The target was a GGDEF domain-containing protein from Alphaproteobacteria.

Target sequence: MKMLWVDNDSYFGPDRRRKLGGLRVRERRRYNCAGHPPPLSTALRQLRMRILDARGPAAATLSDRAYAVASLADAQGEHDAAHELSTFAAAALRGRNQDMRSVLYLDLDRVHAAMNTA

Starting minibinder sequence: PSEEELQRIYRRLKRIFKKLMREIEEDGTEEKIRRLERLIRIAKKYAPYNYDFRLLYNNMRVQLYFFKKELARKEAAAAGGGAAAANQ

This is the structural model for those sequences.
């Protein structure tokens, strides 16, 4: 079964809007609107990059992205890592109101540790 | 340097770092690793000044570690070394 994945400015995760006759964004085809999910290692590296900006509105975006990566981890059998990613995502959302960056780096290290011990 | 100047330097280093990491994602090479190592040396000088620089510096170092591992895996796969394990 082919998993379709979206990675654009407003959404990251499984393609939930791929239907015949859909009218989502006709002129946005230059973005990766549907394709294969990234490797989990790539997704984790991208999360780490986004910690740098995990304040205010960007913190909510990071949280949404992290939940999507958690579902990717679950799909690959990395259930402990997916659990730690959900913890990361919840912590990231608190970044709207406070500096969570050091906590987020620690949580992400736990994600990597969970993958190695599985 | 003044706090305003430090913030300008921080934003500049962060922007360069993000751009370099996107280039590495497109095509990882030894040359880009060397560019990241040079950037890390610059960031190291500023890490003592404030928390933003310290976190940026540490982020760069961790990314370098993962990029080197990714490049080594890509080079093994390209050489037909048969170590094309599942993507991580």
């Amino acid at each position: 079964m082919k998993m379709l994945w979206v990675d654009n400015d407003s959404y990251f995760g499984p393609d939930r809007r791929r239907k015949l006759g859909g009218l989502r964004v006709r002129e946005r085809r230059r973005y990766n609107c549907a394709g294969h999910p990234p490797p989990l290692s790539t997704a984790l590296r991208q999360l780490r990059m986004r910690i740098l900006d995990a304040r205010g509105p960007a913190a909510a975006t990071l949280s949404d992205r992290a939940y999507a990566v958690a579902s990717l981890a679950d799909a690959q059998g990395e259930h402990d890592a997916a659990h730690e990613l959900s913890t990361f995502a919840a912590a990231a959302l608190r970044g709207r109101n406070q500096d969570m960056r050091s906590v987020l780096y620690l949580d992400l290290d736990r994600v990597h540790a969970a993958m190695n011990t599985a | 340097p003044s706090e305003e100047e430090l913030q300008r330097i921080y934003r500049r280093l962060k922007r360069i770092f993000k751009k370099l990491m996107r280039e590495i994602e497109e095509d990882g090479t030894e040359e880009k690793i060397r560019r990241l190592e040079r950037l890390i040396r610059i960031a190291k000088k500023y890490a003592p000044y404030n928390y933003d620089f310290r976190l940026l510096y540490n982020n760069m170092r961790v990314q370098l570690y993962f990029f080197k591992k990714e490049l080594a895996r890509k080079e093994a796969a390209a050489a037909g070394g048969g170590a094309a394990a599942a993507n991580q």

All structures and effects on binding described here were predicted by computation, not measured.

## Mutant 1: E25→I

E25, on helix 1 of the binder, formed a salt bridge with target R45. Replacing it with isoleucine was predicted to weaken binding, so the starting design remained the reference, the best design so far and the basis for the next mutant. I25 only grazed target T42 and Q46, and probably offered this polar patch too little to make up for the lost charge.

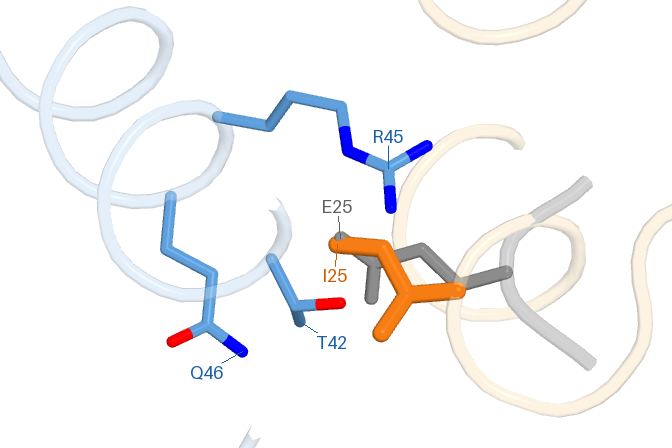
Binder E25→I, with the old side chain in gray, the new one in orange, and target T42, R45 and Q46 in blue. These views use one predicted model apiece and draw its polar contacts as dashes; the discussion ignores those that don't recur across predictions.

## Mutant 2: F17→Y/F66→Q

Binder F17, on helix 1, lay against target M49 and L52, while F66, on helix 3, rested on target H112. With tyrosine and glutamine in their respective places, predicted affinity fell sharply. Y17 kept the same partners, but Q66 scarcely reached H112. Either a hydroxyl near nonpolar residues or the loss of ring packing could have been costly, and this mutant could not separate them.

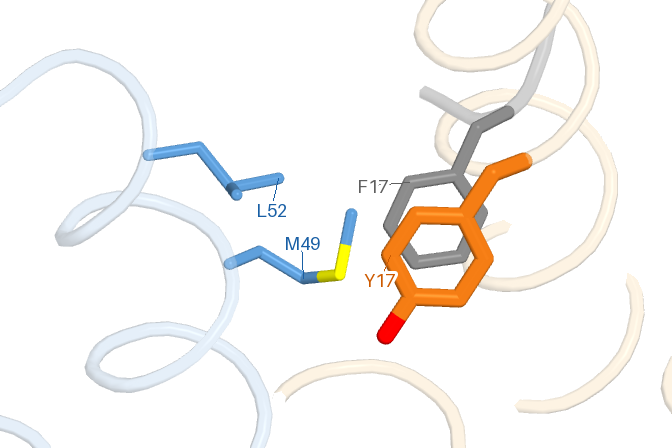
Binder F17→Y beside target M49 and L52.

## Mutant 3: L55→Y

Tyrosine replaced binder L55, a helix 3 residue packed against target R101 and Y105. The replacement was predicted to stabilize the complex, and the mutant became the reference. Y55 kept those contacts and also reached target S102, although binder Q63 lost its packing with target R48. The larger side chain may have covered this patch more fully in this background.

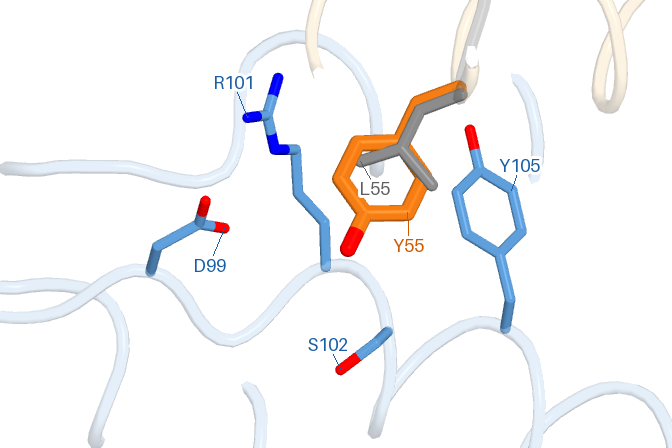
Binder L55→Y among target D99, R101, S102 and Y105.

## Mutant 4: N59→W

On helix 3, binder N59 hydrogen-bonded to target Y105 and the backbone of target R48, and packed against both residues and L52. Tryptophan here was predicted to impair binding severely. No bound arrangement could be modelled reliably. A bulky indole probably could neither fit the space nor reproduce the small amide's hydrogen bonds.

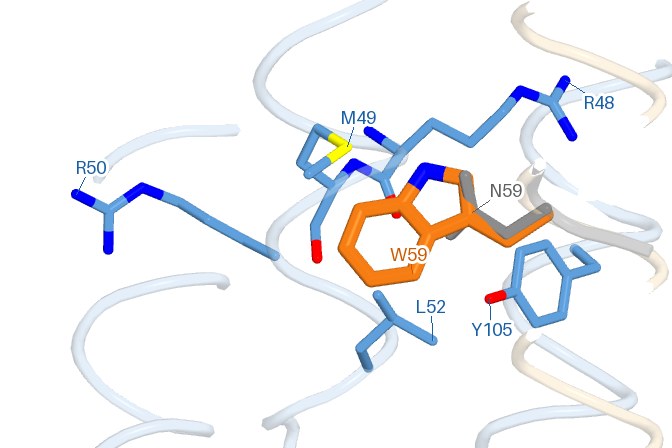
Binder N59→W, laid onto the reference pose, near target R48, M49, L52 and Y105.

## Mutant 5: Q63→Y

Binder Q63, a turn further along helix 3, hydrogen-bonded to the backbone of target R45 and touched target M49. Predicted affinity was much lower with tyrosine. Y63 packed against both residues and hydrogen-bonded to their backbones, and binder D52 gained a salt bridge with target R55. However, binder N59 lost its hydrogen bond to target Y105 and its packing with L52, suggesting that the ring was accommodated at a neighbor's expense.

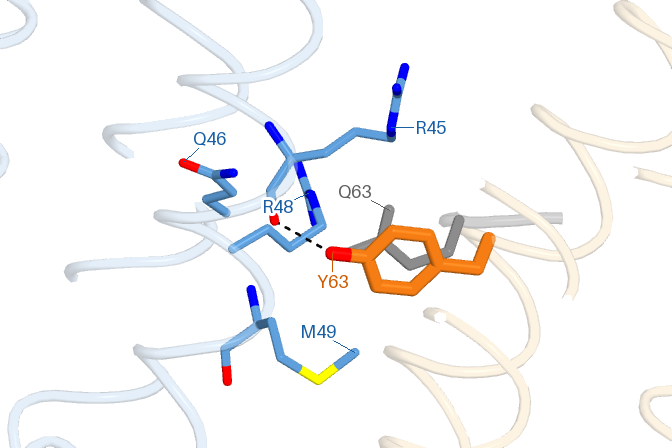
Binder Q63→Y with target R45, Q46, R48 and M49.

## Mutant 6: E25→Y

In the current reference, binder E25 made only glancing contact with target T42, R45 and Q46. Tyrosine in its place was predicted to destabilize the complex greatly, and the binder's placement became uncertain. The light contacts of E25 did not explain so large an effect, though its charge may have complemented R45 even without a steady salt bridge.

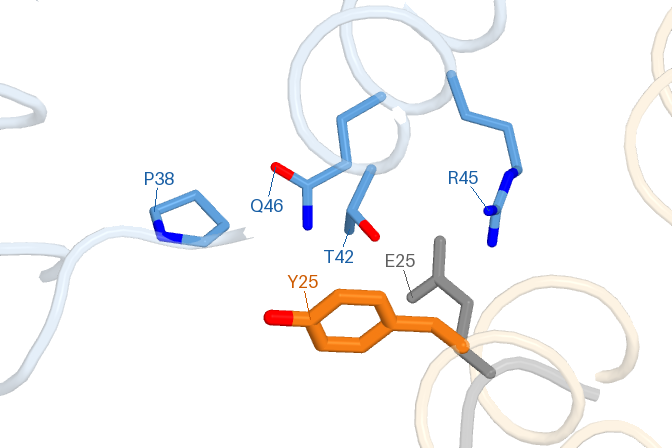
Binder E25→Y near target P38, T42, R45 and Q46.

## Mutant 7: F17→I

Isoleucine replaced the ring of binder F17, which lay against target M49 and L52. Predicted affinity dropped steeply. I17 barely reached M49, binder L56 lost contact with target L52, and binder E70 lost a salt bridge with target R45. New packing of binder M60 on target M49 and binder Q63 on target R48 apparently did not compensate. Although hydrophobic, isoleucine was probably too short to fill the ring's space.

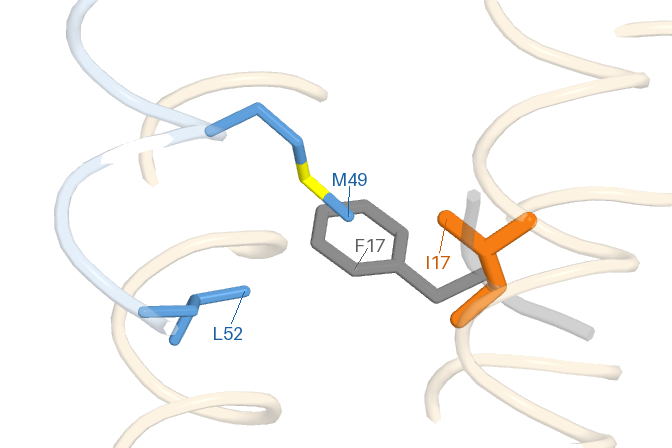
Binder F17→I next to target M49 and L52.

## Mutant 8: Q63→F

Binder Q63, with its hydrogen bond to the target R45 backbone and its contact with M49, was changed to phenylalanine. This was predicted to weaken binding greatly. F63 packed against R45 alone and made no hydrogen bond. Since tyrosine had also fared badly despite bonding to the backbone, the site seemed to need glutamine's slim, flexible shape as well as its polarity.

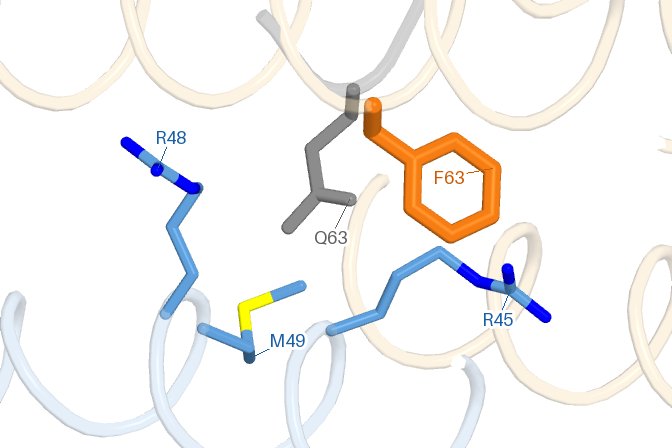
Binder Q63→F alongside target R45, R48 and M49.

## Mutant 9: E25→H

Histidine took the place of binder E25, which lightly brushed target T42, R45 and Q46. Predicted affinity was far lower, and the mutant had no dependable bound structure. Histidine is polar but carries no negative charge, so polarity alone appeared insufficient here.

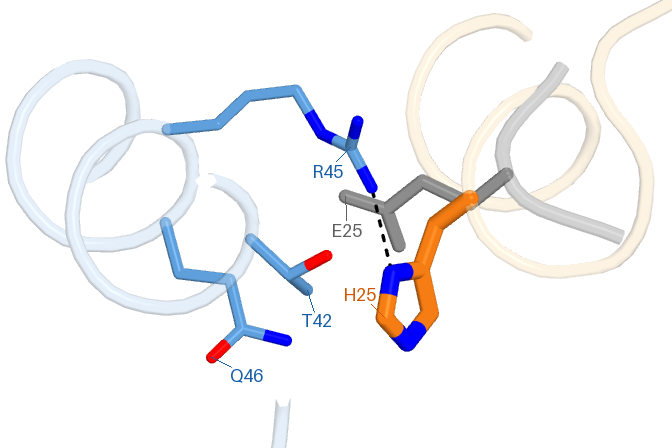
Binder E25→H facing target T42, R45 and Q46.

## Mutant 10: L56→I

Binder L56, on helix 3 and in contact with target L52, was exchanged for its isomer isoleucine. Predicted affinity rose, and the new reference carried both Y55 and I56. I56 still lay against L52, while binder N59 no longer did. Branching closer to the backbone may have improved the fit, but the contacts showed no clear cause.

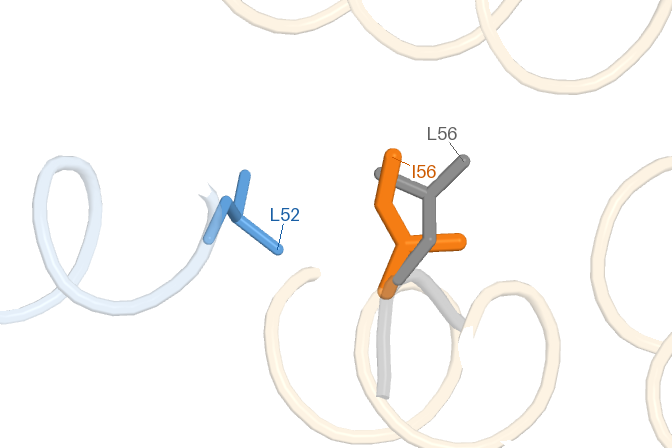
Binder L56→I beside target L52.

## Mutant 11: R8→K/R12→K

Lysines replaced binder R8 and R12, helix 1 residues with no lasting contact with the target. Predicted affinity was essentially unchanged, and the reference kept its arginines. Neither lysine engaged the target steadily, and preserving the charge at such positions probably disturbed little.

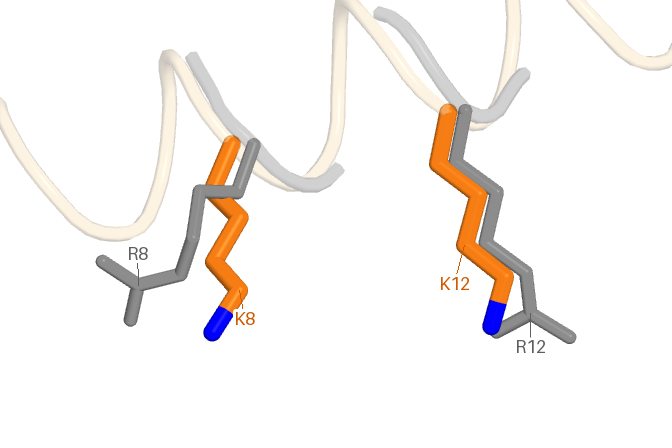
Binder R8→K/R12→K, with no target residue close enough to be drawn.

## Mutant 12: Y55→L/Y57→L

Two tyrosines on binder helix 3 became leucines: Y55, which packed against target R101, S102 and Y105, and Y57, which had no persistent target partner. The pair was predicted to strengthen binding and was carried into the reference alongside I56.

The restored L55 kept all of the tyrosine's partners, so a ring was not required to reach S102. L57 made no steady target contact, and binder K18 gained packing against target L52. Position 57 may have influenced how the helices settled, but neither replacement could be credited alone.

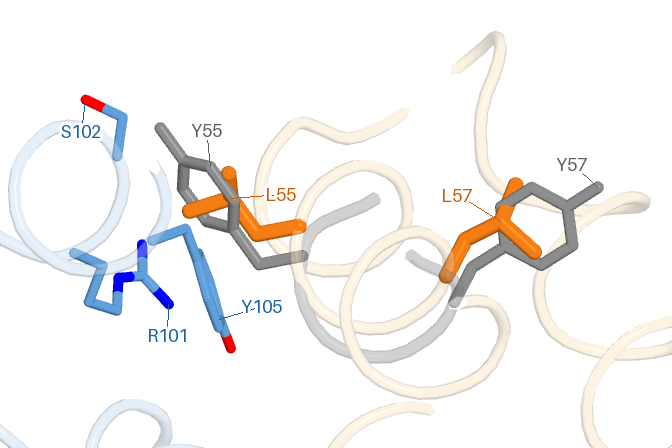
Binder Y55→L/Y57→L with target R101, S102 and Y105.

## Mutant 13: E25→W

Binder E25, now hydrogen-bonded to target Q46, was replaced with tryptophan. The change was predicted to impair binding. W25 lay against target R45, and contacts shifted elsewhere. Target Y105 gained a backbone hydrogen bond from binder L55 and packing from binder N58, target L52 exchanged binder K18 for N59, and target R48 lost its packing with binder Q63. As with the other replacements of E25, giving up a carboxylate beside a polar, positively charged patch seemed to outweigh any gains.

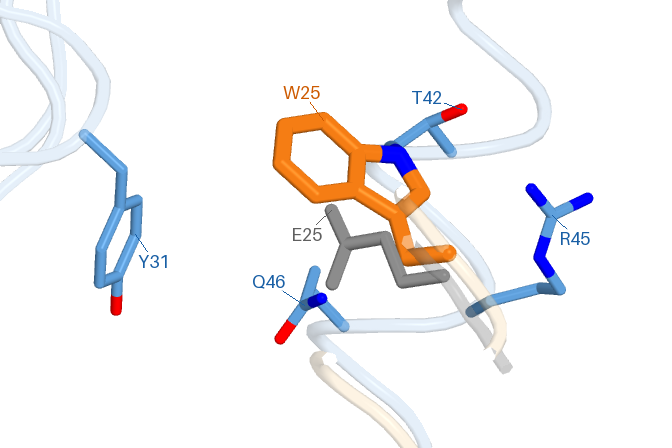
Binder E25→W near target Y31, T42, R45 and Q46.

## Mutant 14: F17→Y

Binder F17, still resting on target M49 and L52, was changed to tyrosine, this time alone. The added hydroxyl was predicted to destabilize the complex severely. Y17 kept both partners, but packing was lost between binder K18, L55 and N59 and target L52, S102 and R48, respectively. Binder N59 newly touched target L52, and binder Q63 packed against target R45.

The hydroxyl probably suited this nonpolar site poorly and shifted the interface. It might have been enough to account for mutant 2, leaving the effect of F66→Q unknown.

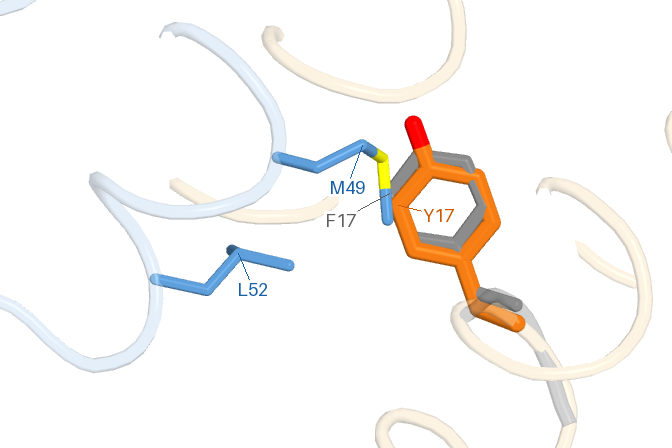
Binder F17→Y against target M49 and L52.

## Mutant 15: M21→K

Lysine replaced binder M21, a helix 1 residue nestled against target R45 and M49. Predicted affinity fell sharply, and the binder could not be placed with confidence. A likely reason was that lysine brought a positive charge close to R45 while removing a nonpolar partner for M49.

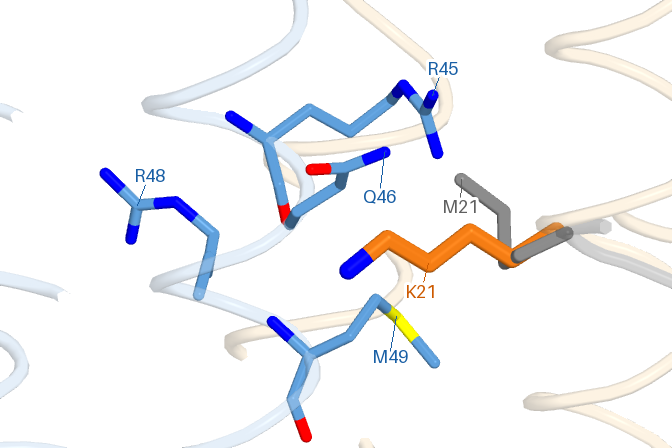
Binder M21→K, laid onto the reference pose, near target R45, Q46, R48 and M49.

## Mutant 16: F67→I

Binder F67, on helix 3, leaned on target R45. Replacing it with isoleucine left predicted affinity about the same, and the reference was retained. I67 had no steady contact with the target, suggesting that the ring's contact had contributed little.

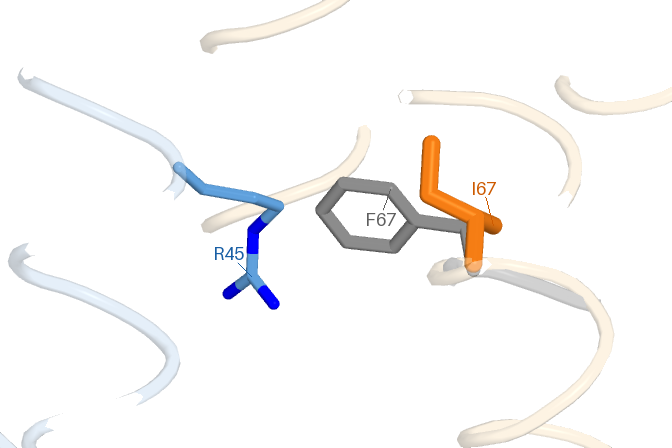
Binder F67→I near target R45.

## What the target wanted from a binder

Mutant 12 was the best design overall, with a predicted affinity far higher than that of the starting design and a confidently modelled interface. Because position 55 had returned to leucine, it differed from the start only by L56→I/Y57→L.

Final sequence: PSEEELQRIYRRLKRIFKKLMREIEEDGTEEKIRRLERLIRIAKKYAPYNYDFRLILNNMRVQLYFFKKELARKEAAAAGGGAAAANQ

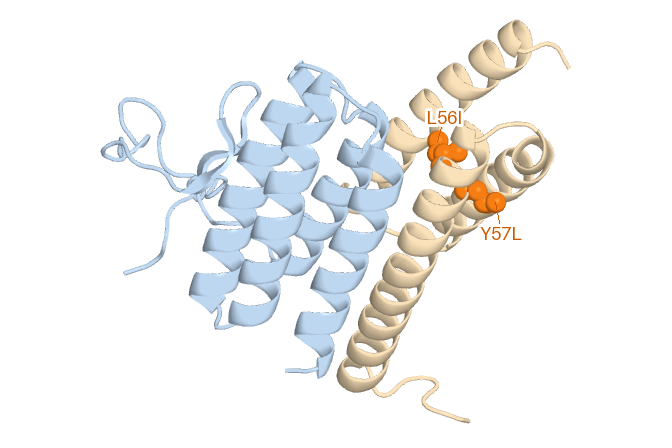
The final complex, with the target in pale blue, the binder in pale orange, and the side chains changed by L56→I/Y57→L as orange spheres.

The predictions favored a binder whose helices 1 and 3 covered target M49 and L52 with closely fitted nonpolar side chains: phenylalanine at 17, methionine at 21 and isoleucine at 56. Beside these, they favored the slim amides of binder N59 and Q63, which hydrogen-bonded to the target backbone, and glutamate at 25 near target R45 and Q46. Leucine at 55, paired with leucine at 57, served well against target R101, S102 and Y105, although tyrosine had been preferred at 55 in the starting background.

Salt bridges from binder K14 and K18 to target D53, and from binder D52 to target R101, bordered this core, as did packing of binder V62 on target R48 and binder F66 on target H112. None of these positions was tested alone. Binder positions 8, 12 and 67 tolerated the replacements tried.

The predictions argued against aromatic rings at binder positions 59 and 63, a hydroxyl-bearing ring or a shorter branched side chain at 17, a positive charge at 21, and the exchange of E25 for a nonpolar or aromatic residue.